Changing a minibinder against an F-box/LRR-repeat protein

The surface covered by the binder joined an exposed strand edge, a largely hydrophobic patch beside it and a loop bearing both charges. It belonged to an F-box/LRR-repeat protein from Stephania cephalantha, whose sequence here may represent a single domain.

Target: MSCLRSINLSRSRFLSHTGLSNLVVNCQYLVEIDLSGVTKLTDLGALAISKASNLEKLWLAVCRLITDVGIGYIADGCRKLKLIDLRWCLGVGDLGVGLIAVKCEEIRSLYLSYVNVSLIFAQTLSLSC

Starting binder: PRRLTRREVLFLALFRTFSWVARSSSSSSSSTERYVSGGIEIEQRRRVVDDDDDDGGRRIRYISTFTYDGETITIVVDVLLP

Co-folded model of the target and the binder:
């Protein structure tokens, strides 16, 4: 019950979105969550993560079932995000990355290997400057 | 010239990173380039990596850092070698 700030759940095989939601609700001071390799994690799991409003660092490498919808949930709820790892999130592309860029103004680190960001989309973002 | 917001720096960082990745040759040689554009200090490093994560494949790692007003944004993109 003390203020758990960091949790590593990487490669967990049996983590449900309801279990993740309970974790986030009971650990409201979470700053860092590692979910790399939790390959069954869906956008419902991303919705659970979005309730961690103090989250600063999130690793989602190889979470193959996450889409732009789930990233949208995270961008809406995790406004303090400074680091996000999306490597091998094959369902994430222009929209998800764009939502992070627009809504997570404190971003300092982005890992985007094998995320489908088109050059035309990236150029469009830069033209708004 | 007006000051850039963090969001604007991030947008420019994304564009410059993906432009750089797109125009890079198929060469596997490492490189480091440093320059300043629009008041943003930019460092772009490319190297071959062989990571033993999920796929274990050889990749070119592109690392861009963008420093503006004392704050830094880092974007990392890997591309699988043929």
């Amino acid at each position: 019950m003390s203020c758990l700030r960091s949790i590593n759940l990487s490669r967990s095989r049996f983590l449900s979105h309801t279990g993740l939601s309970n974790l986030v609700v009971n650990c409201q001071y979470l700053v860092e969550i590692d979910l790399s390799g939790v390959t069954k994690l869906t956008d419902l799991g991303a919705l659970a993560i979005s309730k961690a409003s103090n989250l600063e660092k999130l690793w989602l490498a190889v979470c193959r079932l996450i889409t732009d919808v789930g990233i949208g949930y995270i961008a809406d709820g995790c406004r303090k995000l400074k680091l996000i790892d999306l490597r091998w999130c094959l369902g994430v592309g222009d929209l998800g990355v764009g939502l992070i860029a627009v809504k997570c103004e404190e971003i300092r680190s982005l890992y985007l290997s094998y995320v489908n960001v088109s050059l035309i989309f990236a150029q469009t973002l830069s033209l708004s400057c | 010239p007006r000051r850039l917001t963090r969001r604007e720096v991030l947008f420019l960082a994304l564009f410059r990173t993906f432009s750089w990745v797109a125009r890079s040759s198929s060469s596997s040689s490492s490189s480091t380039e440093r320059y300043v554009s629009g008041g943003i200090e930019i460092e772009q490093r490319r190297r071959v990596v062989d990571d033993d994560d999920d796929d274990g494949g050889r990749r070119i790692r592109y690392i861009s850092t963008f420093t503006y007003d004392g704050e830094t944004i880092t974007i990392v993109v890997d591309v699988l070698l043929p």

Structures and outcomes were all computed, so every statement about binding is a prediction from a modeled interface rather than a measurement.

The 82-residue binder laid its first helix across the target's A101, V102 and V117, with R6 and R7 reaching toward the loop around target E105. Its fourth strand paired with the target's backbone from R108 to Y114. Below, changes always refer to binder residues, and their contact partners belong to the target. Each mutant was compared with the current lead, initially the starting design.

1. R6->G, L12->I and E71->D were strongly disfavored by the calculation. On the helix, R6 had hydrogen-bonded to the backbone of target E105 and I107, whereas glycine made no lasting contact. I12 settled against target C129, and D71, on the fourth strand, formed a salt bridge with R108. These gains apparently could not offset losing arginine's reach and perhaps some helix stability.

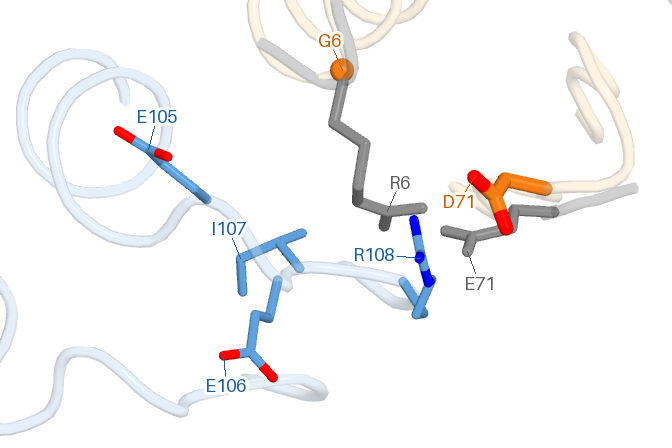
R6->G and E71->D near target E105, I107 and R108, with old side chains in gray, new ones in orange and target residues in blue. The close-ups each come from a single predicted structure, whose polar contacts are dashed; the description keeps to bonds found in a majority of the models.

2. R16->L with V76->T came out ahead in the prediction. Helix position 16 stayed clear of the target, and T76, like valine, lay against Y111 while pairing with the backbone of L110 and L112. Neither site's contacts explained the gain. The binder shifted, however, bringing F18 and V77 onto target Y114 and S25 onto V117, while some other helix contacts lapsed. Both changes were carried forward in the current lead.

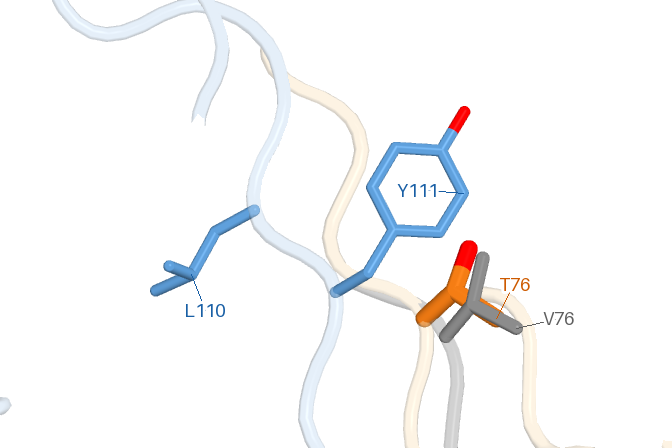
V76->T beside target L110 and Y111.

3. The mutant carrying R6->D, L14->Q and F18->L ranked far lower. It could not be placed reliably, so its contacts were unknown. In the current lead, R6 bonded to the backbone of target E105 and E106, L14 touched L127, and F18 nestled among L112, Y114, I120, Q123 and L127. An acid facing that loop and a polar group facing hydrophobic surface were plausible liabilities.

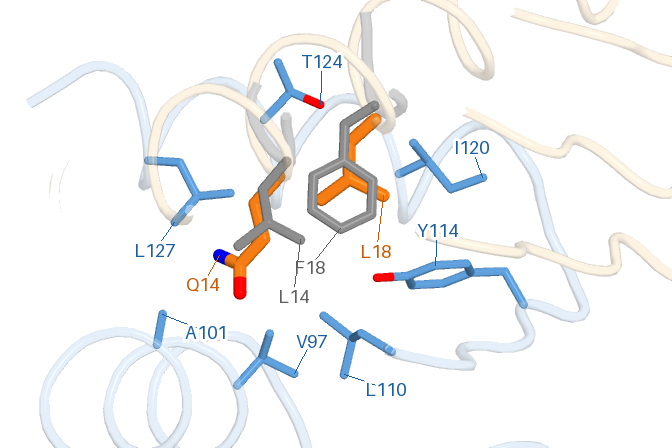
F18->L and L14->Q with target residues including V97, Y114, I120 and L127.

4. R7->E and E71->R were expected to reduce affinity sharply. R7 had formed a salt bridge with target E105 and a hydrogen bond to the V102 backbone; glutamate made neither. R71 reached the E105 backbone but put its positive charge near R108, and the binder moved. Both reversals probably worked against the local charge pattern.

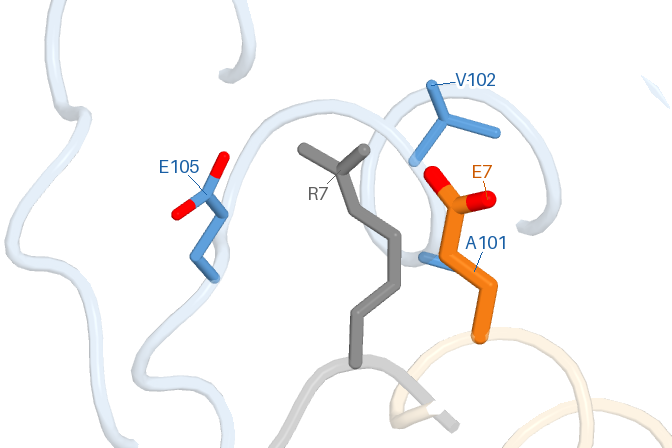
R7->E near target A101, V102 and E105.

5. Combining R7->I, F18->Q and L80->Y left the design far behind in the prediction. No dependable binding arrangement emerged. Isoleucine could not supply R7's salt bridge, and glutamine made a mostly hydrophobic site polar. At the end of the fourth strand, tyrosine replaced a leucine that had fitted against target W88 and V115. Any of these could have contributed.

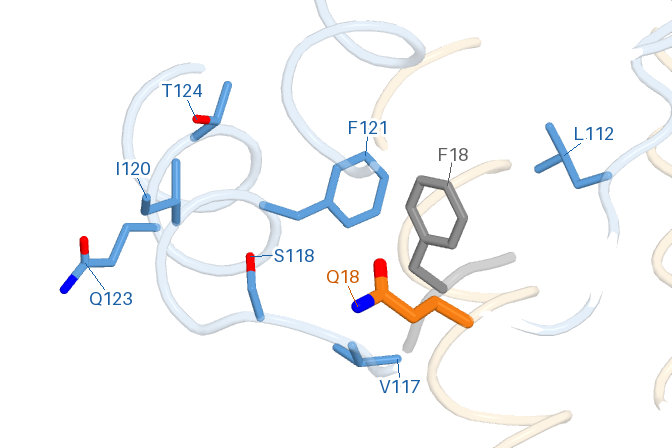
F18->Q with target residues including L112, V117, I120 and F121.

6. The calculation heavily disfavored L14->M, F18->T and T74->Q. M14 met target L110 instead of L127, and Q74 preserved the strand's backbone bonds to R108 and L110. The clearest loss was at position 18, where threonine only grazed F121 and A122. It was probably too small and polar to cover the patch that phenylalanine had occupied.

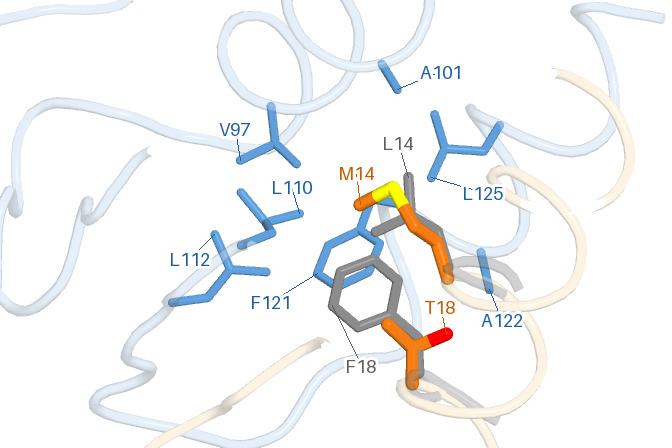
F18->T and L14->M with target residues including L110, L112, F121 and A122.

7. Together, R7->T, L10->P and F15->H were expected to hurt badly. T7 lost the salt bridge to target E105, while P10 kept A101 but gave up I107. H15 traded T124 for A122 and S126, including a hydrogen bond to the A122 backbone. Proline may have added to the damage by disturbing the helix, since it lacks a backbone NH.

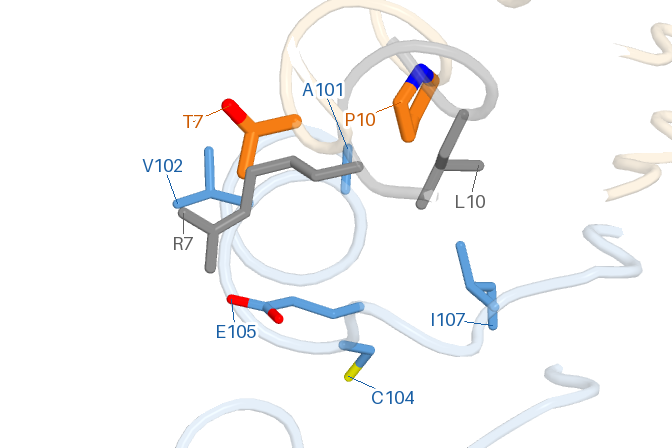
R7->T and L10->P near target A101, V102, E105 and I107.

8. With R6->Y, T76->F and V79->M, the design ranked much lower. Y6 still bonded to the target loop, now at I107, and F76 retained strand pairing and contact with Y111. M79 left N116 and V117 and merely brushed Y114. The binder also shifted, separating L10 from I107 and F18 from Y114, which suggested that the new side chains fitted poorly together.

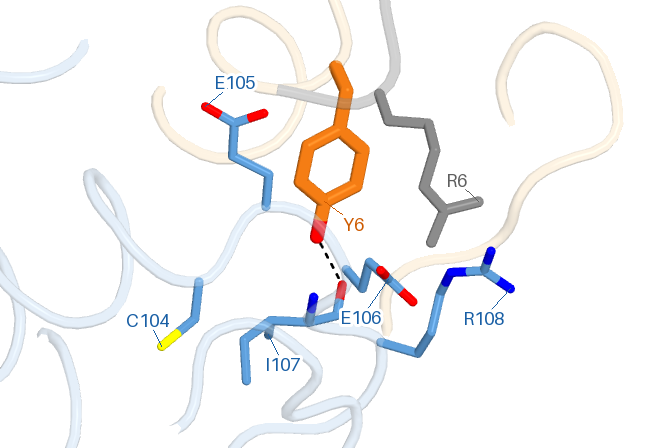
R6->Y beside the target loop from C104 to R108.

9. A22->L, T74->F and V79->I came out behind in the prediction. On the helix, L22 made fuller contact with target V117 than alanine had. F74 maintained the backbone pairing, and I79 held V117 but lost N116. These small differences did not clearly explain the decline, though added hydrophobic bulk had evidently not been enough to help.

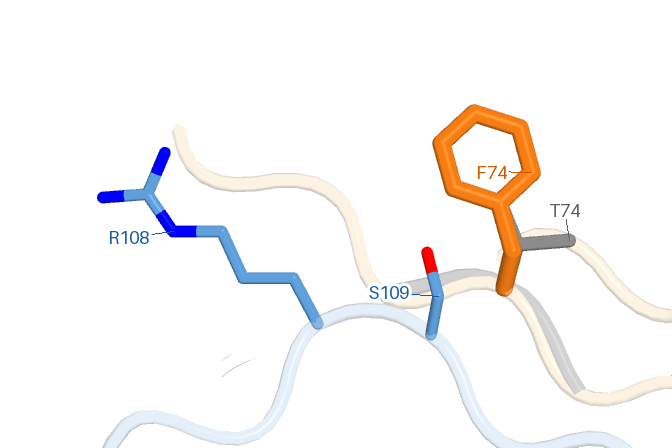
T74->F beside target R108 and S109.

10. A large drop in affinity was predicted for F18->Q, D78->V and V79->L. Q18 lay against target V117 and S118, away from phenylalanine's former partners. V78 kept its backbone bonds and touched W88 instead of S113, while L79 moved to Y114. Binder L80 lost its backbone bonding with Y114, so both the hydrophobic patch and the strand's end may have suffered.

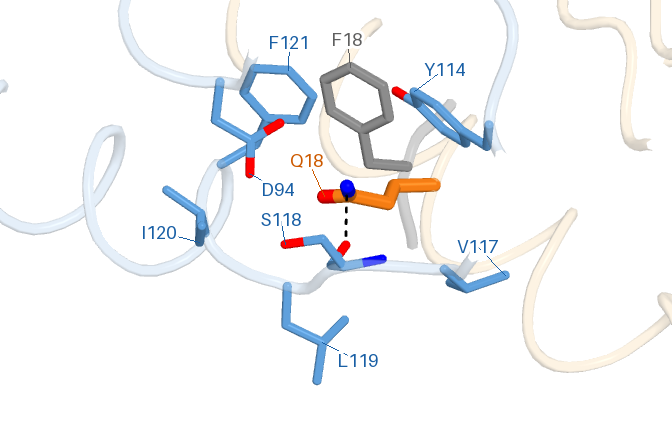
F18->Q with target residues including Y114, V117, S118 and F121.

11. R6->E, T72->E and T74->N ranked far below the current lead. E6 and the existing E71 both formed salt bridges with target R108, but position 6 no longer bonded to the loop backbone. On the strand, E72 hardly reached R108 and N74 stayed paired. Pairing charges with R108 seemed a poor substitute for arginine's hydrogen bonds.

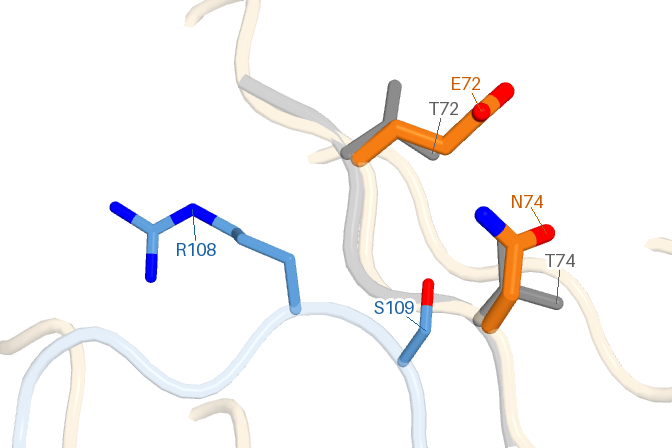
T74->N and T72->E beside target R108 and S109.

12. R6->H, A22->V and D78->S were disfavored by the calculation. H6 touched target E106 and bonded to the I107 backbone, while V22 remained at the margin of V117. S78 stayed paired and met W88 instead of S113. Histidine may have replaced arginine only in part, although the other changes could also have accounted for the loss.

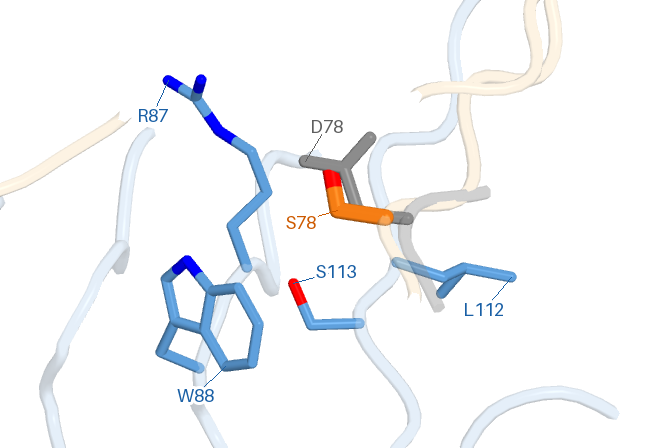
D78->S near target R87, W88, L112 and S113.

13. The prediction put S25->G, E71->K and V77->L far behind. G25 gave up the helix's contact with target V117, and K71 found no stable partner. L77 lay against L112 rather than Y114, while binder D78 lost its backbone pairing with both and F18 left Y114. Replacing a strand-favoring valine may have loosened this stretch.

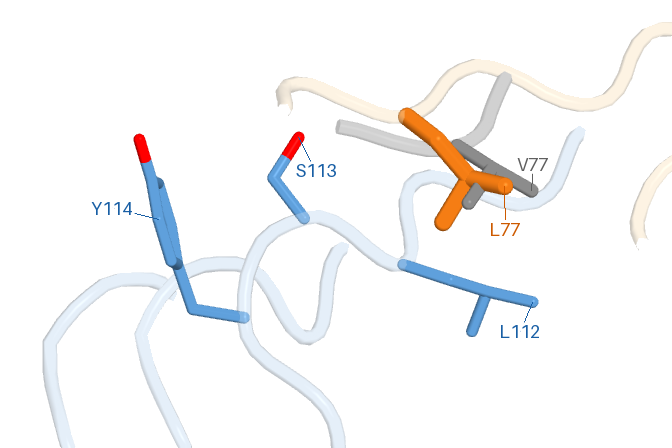
V77->L beside target L112, S113 and Y114.

14. L10->G, D55->I and I75->F were expected to hurt considerably. I55, in a binder loop, gained contacts with target V62 and W88, and F75 pressed more fully against L110. Glycine, however, abandoned A101 and I107. Uncovering that hydrophobic spot and making the helix more flexible probably outweighed the additions.

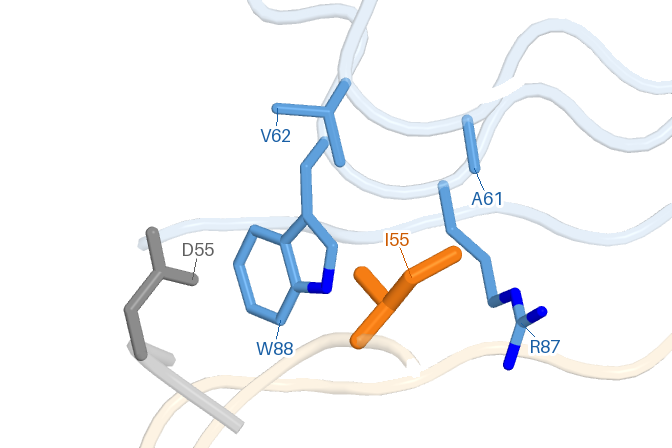
D55->I near target V62, R87 and W88, with the old binder laid onto the new pose.

15. F15->R with T74->I left the ranking essentially unchanged. R15 lost phenylalanine's contact with target T124 and only skimmed L127, while I74 kept the backbone bonds to R108 and L110. Both positions appeared to allow some variation, unless opposing effects canceled. Neither change was retained.

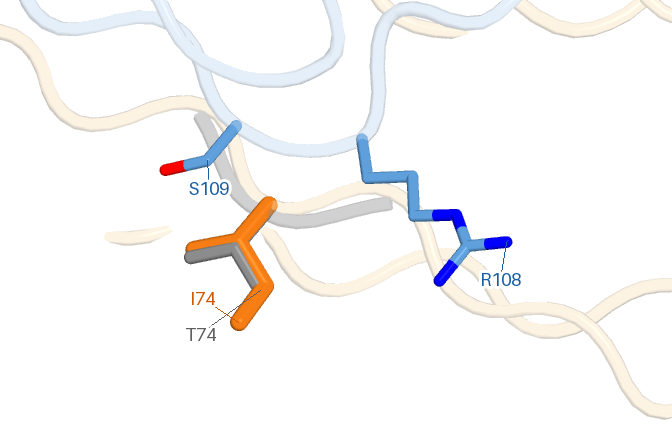
T74->I beside target R108 and S109.

16. L10->I, F18->L and D55->S were expected to enhance affinity. I10 kept target A101 and exchanged I107 for E105, L18 rested on Y114 and F121, and S55 remained out of contact. Binder L14 gained V97, F15 gained F121, and R6 bonded to the I107 backbone. The helix may have seated better with these reshaped hydrophobic side chains, though no single change could be credited. The result also suggested that mutant 3 had suffered from the changes accompanying F18->L. This mutant became the current lead.

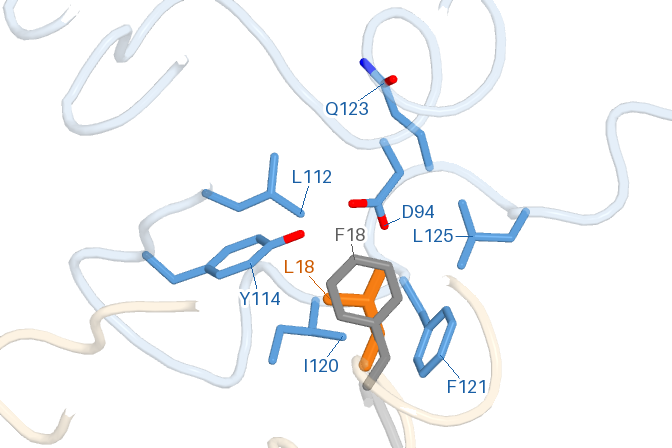
F18->L with target residues including L112, Y114, I120 and F121.

17. I10->Q and I73->E were strongly disfavored in the calculation. The mutant had no trustworthy placement on the target. I10 had covered target A101, while I73, on the fourth strand, had lightly touched I107 and R108. Making both polar may have weakened the hydrophobic contact or the binder's own fold.

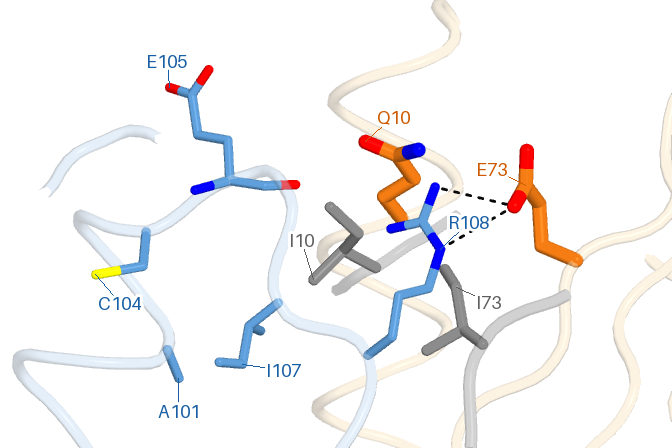
I10->Q and I73->E near target A101, E105, I107 and R108.

Mutant 16 was the best design overall, carrying L10->I, R16->L, F18->L, D55->S and V76->T. It ranked far higher than the starting binder, and its interface was predicted with confidence.

Final binder: PRRLTRREVIFLALFLTLSWVARSSSSSSSSTERYVSGGIEIEQRRRVVDDDDDSGGRRIRYISTFTYDGETITITVDVLLP

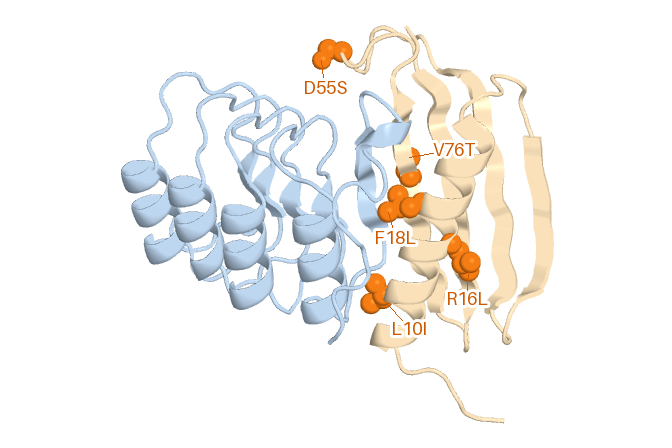
The final complex, with the target in pale blue, the binder in pale orange and side chains differing from the start as orange spheres.

Because changes always came in groups, preferences at single positions remained inferences. The predictions favored arginines at binder positions 6 and 7, supplying hydrogen bonds to the target backbone at V102, E105 and I107 and a salt bridge to E105. Every mutant replacing either ranked lower, even when it gained a salt bridge to target R108.

Along the helix, they favored a hydrophobic face: isoleucine or leucine at 10 over target A101, F11 against V102, L14 against V97, and leucine or phenylalanine at 18 against Y114. Mutants with glycine, proline or glutamine at 10, or glutamine or threonine at 18, all fell far behind.

Finally, they favored continuous backbone pairing from binder positions 74, 76, 78 and 80 to target R108 through Y114. The best strand had threonine at 76, valines at 77 and 79, aspartate at 78 near target R87, and leucine at 80 against W88 and V115. Larger side chains at 76, 77, 79 or 80 appeared only in lower-ranked mutants, so the predictions favored keeping this strand compact and paired while preserving the helix's arginines and hydrophobic face.